Variants of an antibody Fv against a Streptomyces HEAT repeat domain-containing protein

The target was a HEAT repeat domain-containing protein from Streptomyces, with the sequence: MDGYQALTALLESAWKELDGCDAGRRDLCLDAIGDVLETGRLTPDDAVRAVERLVTIALSDEGHPVRESALHATCTAATHYELPYGVVEPLAVAADDFEPLLLDYVLGILGATHDLAALPVVERFLRHPHPEVRRVAAEEVKELRWSRESARGEAAR

The starting Fv, numbered sequentially along each chain, was: VH: QVQLVQSGAEVKKPGASVKVSCKASGYTFYNDAISWVRQAPGQGLEWMGWIWPGEGETSYNQKLQGRVTMTTDTSTSTAYMELRSLRSDDTAVYYCARIEYKLDKYSVYWGQGTLVTVSS VL: DIVMTQSPDSLAVSLGERATINCKSSQSITDEEDNVTQLTWYQQKPGQPPKLLIYWASTRASGVPDRFSGSGSGTDFTLTISSLQAEDVAVYYCQSTYDDPKTFGQGTKLEIK

Predicted structure:
Amino acid sequence: MDGYQALTALLESAWKELDGCDAGRRDLCLDAIGDVLETGRLTPDDAVRAVERLVTIALSDEGHPVRESALHATCTAATHYELPYGVVEPLAVAADDFEPLLLDYVLGILGATHDLAALPVVERFLRHPHPEVRRVAAEEVKELRWSRESARGEAAR
Amino acid sequence: QVQLVQSGAEVKKPGASVKVSCKASGYTFYNDAISWVRQAPGQGLEWMGWIWPGEGETSYNQKLQGRVTMTTDTSTSTAYMELRSLRSDDTAVYYCARIEYKLDKYSVYWGQGTLVTVSS
Amino acid sequence: DIVMTQSPDSLAVSLGERATINCKSSQSITDEEDNVTQLTWYQQKPGQPPKLLIYWASTRASGVPDRFSGSGSGTDFTLTISSLQAEDVAVYYCQSTYDDPKTFGQGTKLEIK
């Protein structure tokens, strides 16, 4: 079994175990999926498929620990892969429906895409009543504005 | 329709405790802070503190000297404010308020108020 | 703690005339990240909970009539009612939401002259 087949086998095993777990073990299964994503060694297609499932779980009626683990793994994927904005866009659409802790993850995921479509979404949260949400939004706005300025500089050449 | 319904009026003696409930409906209870504000008869508004129902994060007005505890029961969408070691100057109407921020707009939804009278 | 000081303590204004209420904070309540001033105005009628009028110093809350406006920056803020109506008789409070505690001003009672 080559190294890529071993990675995909681990991923499939974690998904299969997740489908059979109770709530306490489900977040551990999602952490294992996050570990595979952290390697950065999946193909773009396999990473996108994993993230699509993670986003679905994050938007589900699962308990808070499970949804948090799904968002954490998505955030990990967003730092190790170039995810198309459309893959995480459902999180942006639902952003107003997340409690502050989960919203912090969502803002981080959107910022990590470096896609300018995220900027107007993240900017709305600069005025959120929770101080930690405001700090995270400010960080991600800086990252997204830096990406915009770099793109404009290159286009001006 | 968003509603915050508070428990009924209470009469207490100095040194006792009071626990006021605030049952929320019409929105996702986890998402928004519940603020508690009181108003002594003929006086202005005094901010007591807030609680975020998700993780239960709280912040209290230090002028209450650690006598206040705010909690939530997410299964019933109910917030609670307990004030201990009551004094006669704690006689007030106690309000809960939901602080909503959605689509770049603030909204504040108030409970009807709960009169707590502290008398010997 | 941020102290909010209102003036005047009470005010009498004729129907249809302009009412002006001032609020001063003990320090700047403007957030540096988005340059938004964390100043809120409430209206409270007898026997009722407060009602949100203005947030971010100048943004009118949903359903608040156009005659209500807020202005100011730094530490000095103003609530203006451009043409007073009978239903505007109330006590008005400013509040800092910049930090904790979320301090209220002492209130300004508005009456019909």

All structures were predicted, and every statement about binding rests on a computed assessment of their interfaces rather than on measurement.

The first step changed L to G at VH position 103 and D to F at VL position 34, which appeared to leave predicted affinity higher. In CDR-H3, the leucine had only grazed target D96 and R124, whereas the glycine made a backbone hydrogen bond to D96. In CDR-L1, the aspartate had rested against target L126 alone, and the phenylalanine also reached R134 and A138. Glycine may have let the loop approach more closely, and an aromatic ring may have covered the helical surface better, but the two contributions could not be separated. Both mutations entered the parent sequence.

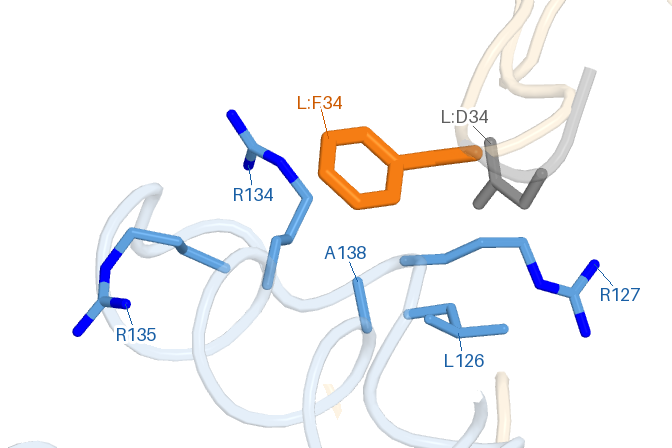
D to F at VL position 34 beside target L126, R134 and A138, with the old side chain gray, the new one orange and target residues blue. Dashes in these pictures mark polar contacts in a single prediction; the text follows the consensus of the predictions, so the two can differ.

Changing N to V at VH position 31 and W to T at VH position 52 made for a far worse predicted binder. The asparagine had lain loosely along target residues 96 to 100, while the CDR-H2 tryptophan had covered target P100, H128, P129 and H130. The variant could not be placed reliably on the target. A small threonine would be unlikely to replace an indole spread across proline and histidine rings, although the valine may also have contributed. The parent sequence was kept.

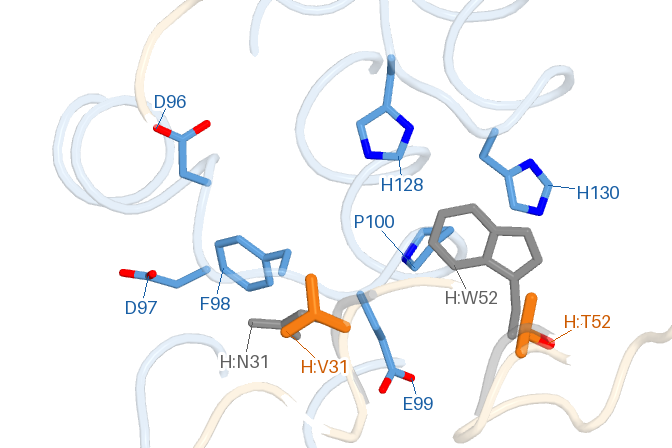
N to V at VH position 31 and W to T at VH position 52, laid onto the parent's pose near target D97, P100, H128 and H130.

According to the model, Y to F at VH position 101 together with F to W at VL position 34 likely had no effect on binding. Without its hydroxyl, VH residue 101 lost a hydrogen bond to the backbone of target R124, but the ring stayed against R127, H128 and P129 and added F125. The VL tryptophan kept target L126 and A138 and exchanged R134 for V141 and K142. Aromatic packing thus survived at both sites, which may explain the tolerance. Neither mutation was carried forward.

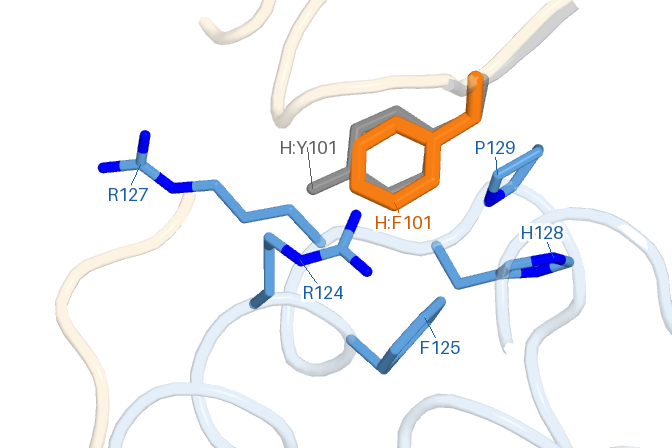
Y to F at VH position 101, with target R124, F125, R127, H128 and P129.

With N to S at VH position 31 and Y to G at VH position 106, binding was expected to be on par with that of the parent sequence. The serine settled against target D97. The glycine gave up the tyrosine's contact with target P129 and its hydrogen bond to the R127 backbone, but VL Q38 and VL W56 now bonded to that backbone, and the backbone of VH G54 bonded to target E99. These new interactions may have offset the missing ring. The parent sequence was unchanged.

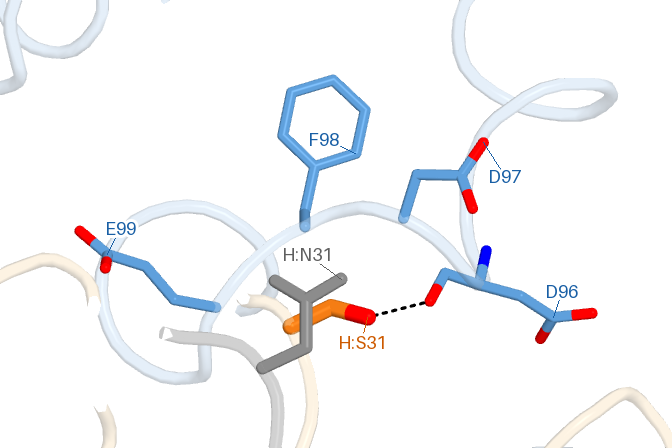
N to S at VH position 31, with target D96, D97, F98 and E99.

The variant with Y to L at VH position 101 and K to R at VH position 102 was predicted to be much the weaker binder. In the parent, the tyrosine had lain across target R127, H128 and P129, and the lysine had contacted D96 and formed a salt bridge with D97. No dependable complex emerged for the variant, which was set aside. Since phenylalanine had been tolerated at VH position 101, loss of the flat ring was a plausible cause. Arginine kept the positive charge, but its bulkier end group could also have fitted poorly.

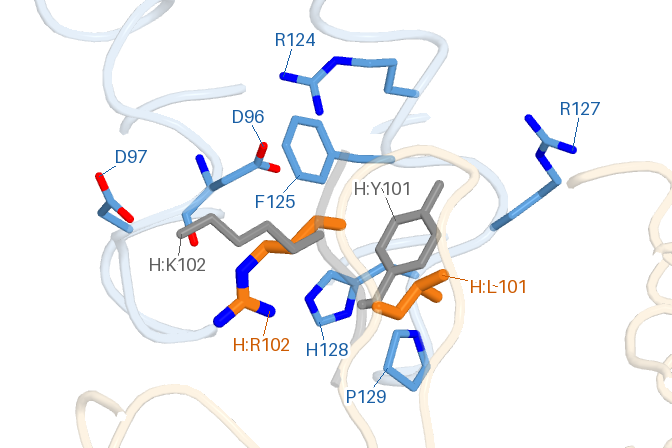
Y to L at VH position 101 and K to R at VH position 102, laid onto the parent's pose near target D96, D97, R127 and P129.

The next step, W to K at VH position 52 alone, appeared to leave predicted affinity far lower. The model found no convincing binding mode, and the mutation was not kept. A flexible, charged lysine presumably could not reproduce the broad surface that tryptophan had offered to target P100, H128, P129 and H130. This single change also suggested that losing the indole could have been enough to account for the earlier result with threonine.

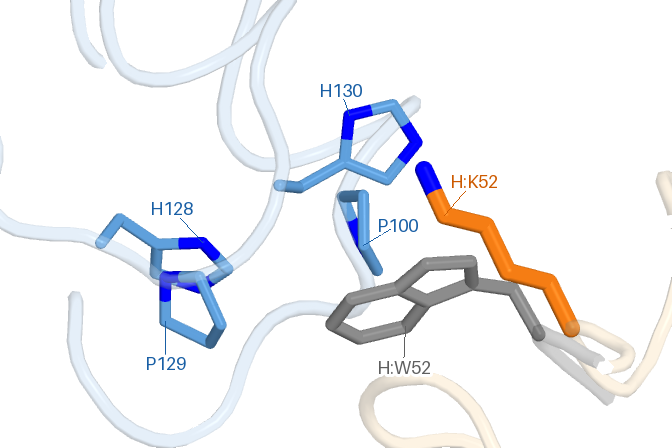
W to K at VH position 52, laid onto the parent's pose near target P100, H128, P129 and H130.

Y to T at VH position 30, combined with V to I at VL position 36, made for a better predicted binder. The tyrosine had only brushed target E99 and P100, whereas the shorter threonine hydrogen-bonded to E99, whose carboxylate is a natural partner for a hydroxyl. The isoleucine, one carbon larger than valine, kept target R127 and extended to the nonpolar L126. VH Y101 also gained packing against target R124. Either mutation could have supplied the benefit, and both joined the parent sequence.

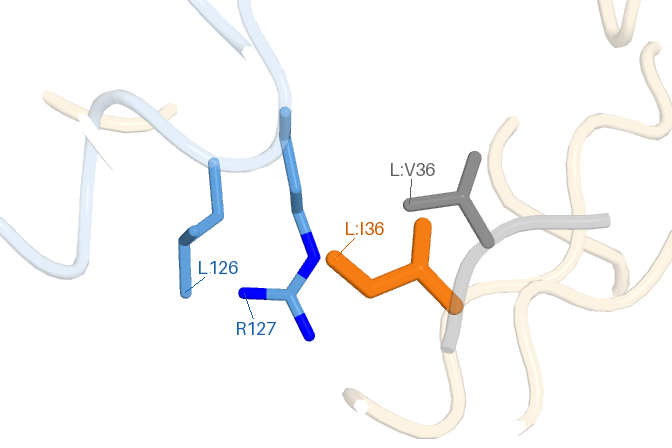
V to I at VL position 36, with target L126 and R127.

In the model, reverting F to D at VL position 34 likely made no difference to binding. The phenylalanine had contacted target L126, A138 and R145, but the aspartate touched only L126, and VL I36 lost its own contact with that leucine. The reduced packing did not explain the unchanged outcome. The ring was apparently dispensable in this background, hinting that VH G103 had mattered more in the first step. The parent sequence retained VL F34.

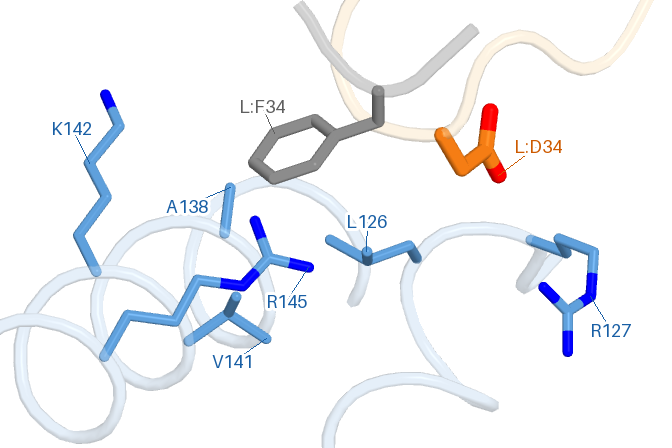
F to D at VL position 34, with target L126, A138 and R145.

Relative to the parent sequence, the variant with E to Y at VH position 57 was predicted to be the stronger binder. The glutamate in CDR-H2 had hydrogen-bonded to target H130. The tyrosine instead lay against target P131, while VH E55 took over the hydrogen bond to H130 and packed against it. Aromatic rings pair well with proline, and the gain plausibly came from engaging both target residues at once. This variant became the parent sequence.

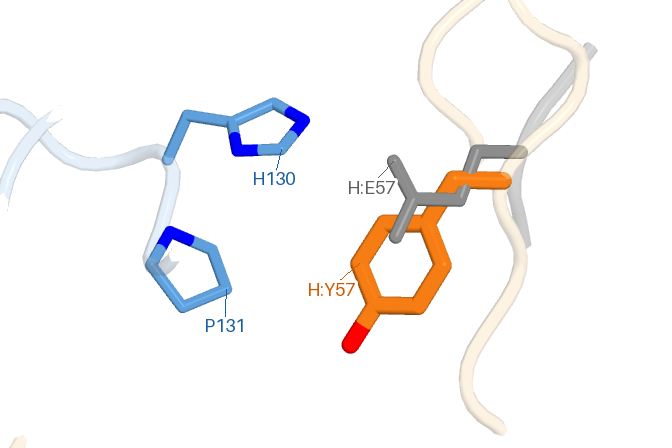
E to Y at VH position 57, with target H130 and P131.

For Y to D at VH position 57, binding was expected to be weaker than the parent's. The aspartate left target P131 and hydrogen-bonded to H130, and VH E55 lost its contacts with that histidine. VH W50 picked up P131, apparently without making up the difference. As with the original glutamate, an acid here seemed to compete with VH E55 for one partner. The tyrosine stayed.

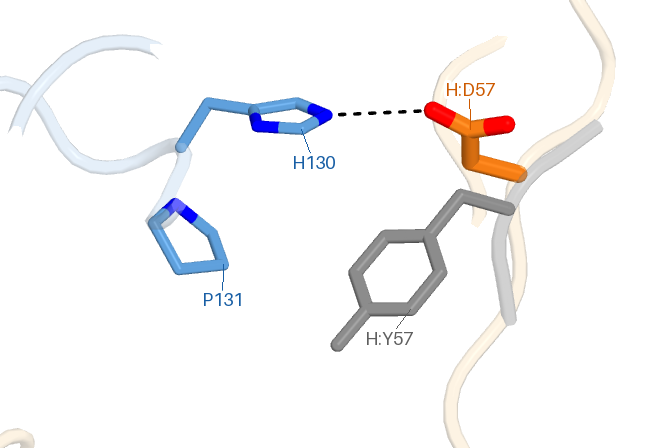
Y to D at VH position 57, with target H130 and P131.

Y to F at VH position 57 appeared to leave predicted affinity where it was. The phenylalanine met target P131 as the tyrosine had, suggesting that the hydroxyl contributed little. The parent sequence was kept.

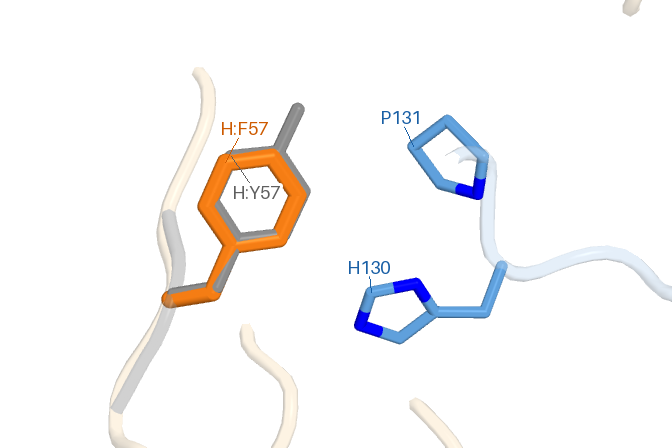
Y to F at VH position 57, with target H130 and P131.

Changing Y to D at VH position 101 and G to K at VH position 103 made for a worse predicted binder. The aspartate retained only target P129, losing the packing against R124, R127 and H128 and the hydrogen bond to the R124 backbone. The lysine lost the glycine's backbone bond to target D96 and, like the original leucine, merely skimmed the surface. In CDR-H1, VH T30 and VH N31 lost their existing hydrogen bonds, although the asparagine made a different one to target D97. The result fitted a preference for a ring at VH position 101 and glycine at 103, without isolating either. Both mutations were discarded.

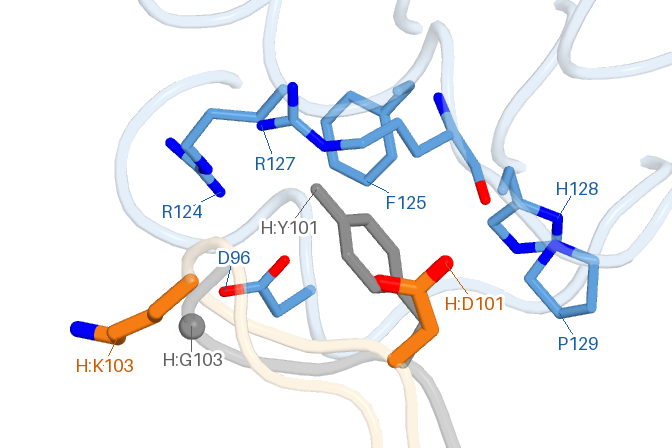
Y to D at VH position 101 and G to K at VH position 103, with target D96, R124, R127, H128 and P129.

The model indicated that Y to M at VH position 57 likely had no effect on binding. The methionine maintained contact with target P131 and also touched H130. The position therefore seemed to need a sizeable, largely nonpolar side chain, which did not have to be aromatic. The parent sequence again kept its tyrosine.

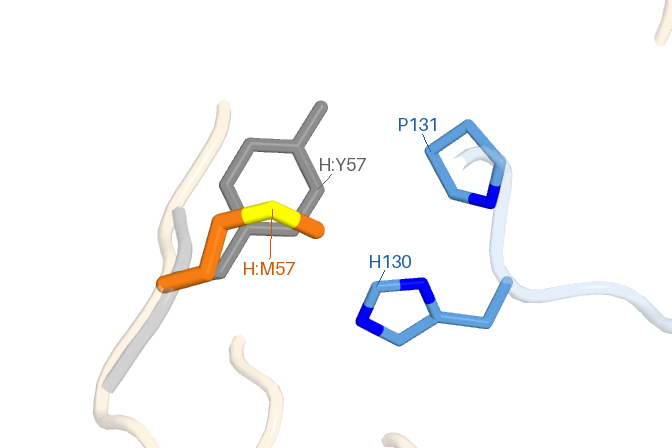
Y to M at VH position 57, with target H130 and P131.

Compared with the parent sequence, the variant with I to P at VH position 99 and F to Y at VL position 34 was predicted to be by far the weaker binder. The isoleucine had rested on target P129, whereas the proline made no lasting contact. The VL tyrosine kept target L126 and A138 and added V141 and a hydrogen bond to the A138 backbone. New contacts also appeared at target H130 and R134, but the CDR-H1 hydrogen bonds to D97 and E99 disappeared. Because VL position 34 had accepted both tryptophan and aspartate, the likelier cause was proline distorting the base of CDR-H3, although it was not tested alone. Neither mutation was retained.

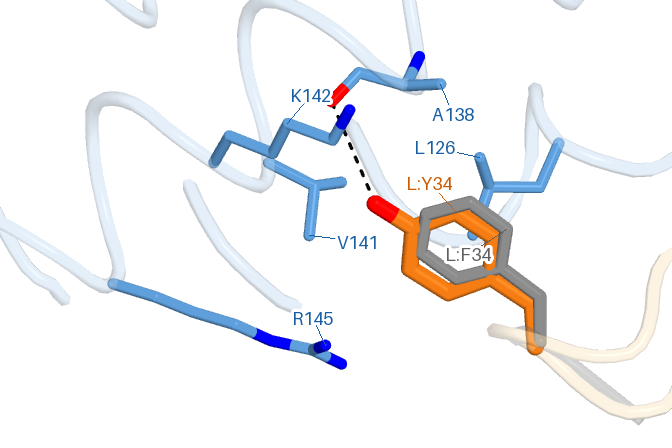
F to Y at VL position 34, with target L126, A138 and V141.

The best design overall carried T30, Y57 and G103 in VH and F34 and I36 in VL, and was predicted to bind far better than the starting Fv. Its sequence was: VH: QVQLVQSGAEVKKPGASVKVSCKASGYTFTNDAISWVRQAPGQGLEWMGWIWPGEGYTSYNQKLQGRVTMTTDTSTSTAYMELRSLRSDDTAVYYCARIEYKGDKYSVYWGQGTLVTVSS VL: DIVMTQSPDSLAVSLGERATINCKSSQSITDEEFNITQLTWYQQKPGQPPKLLIYWASTRASGVPDRFSGSGSGTDFTLTISSLQAEDVAVYYCQSTYDDPKTFGQGTKLEIK

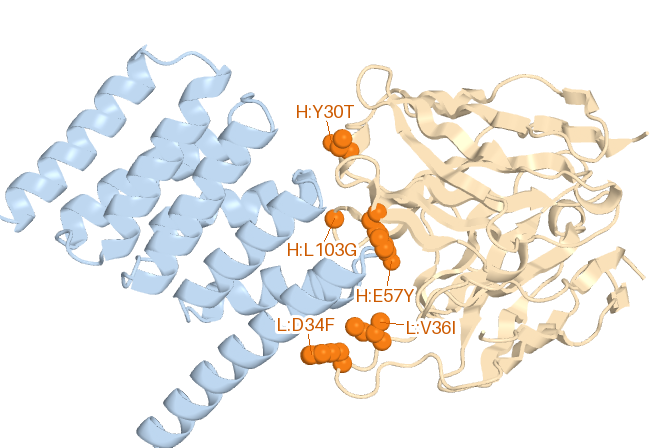
The final complex, with the target pale blue, the binder pale orange and side chains that differ from the start shown as orange spheres.

Taken together, the predictions favored a binder that covered target R127 through P131 with broad, mostly nonpolar side chains. The core was tryptophan at VH position 52 and an aromatic ring at VH position 101, with VH I99 against target P129. At VH position 57, tyrosine, phenylalanine or methionine covered target P131 and left H130 to VH E55. The target's acidic D96, D97 and E99 were best met by polar partners, namely VH T30, VH N31, VH K102 and the backbone of VH G103. Isoleucine at VL position 36 suited target L126 and R127, while VL position 34 and, in one paired step, VH position 106 were permissive. The predictions disfavored replacing VH W52 with a small or charged residue and placing an acid at VH position 57. On the evidence of paired mutations only, they also argued against removing the ring at VH position 101, restoring a long side chain at VH position 103, or introducing proline at VH position 99.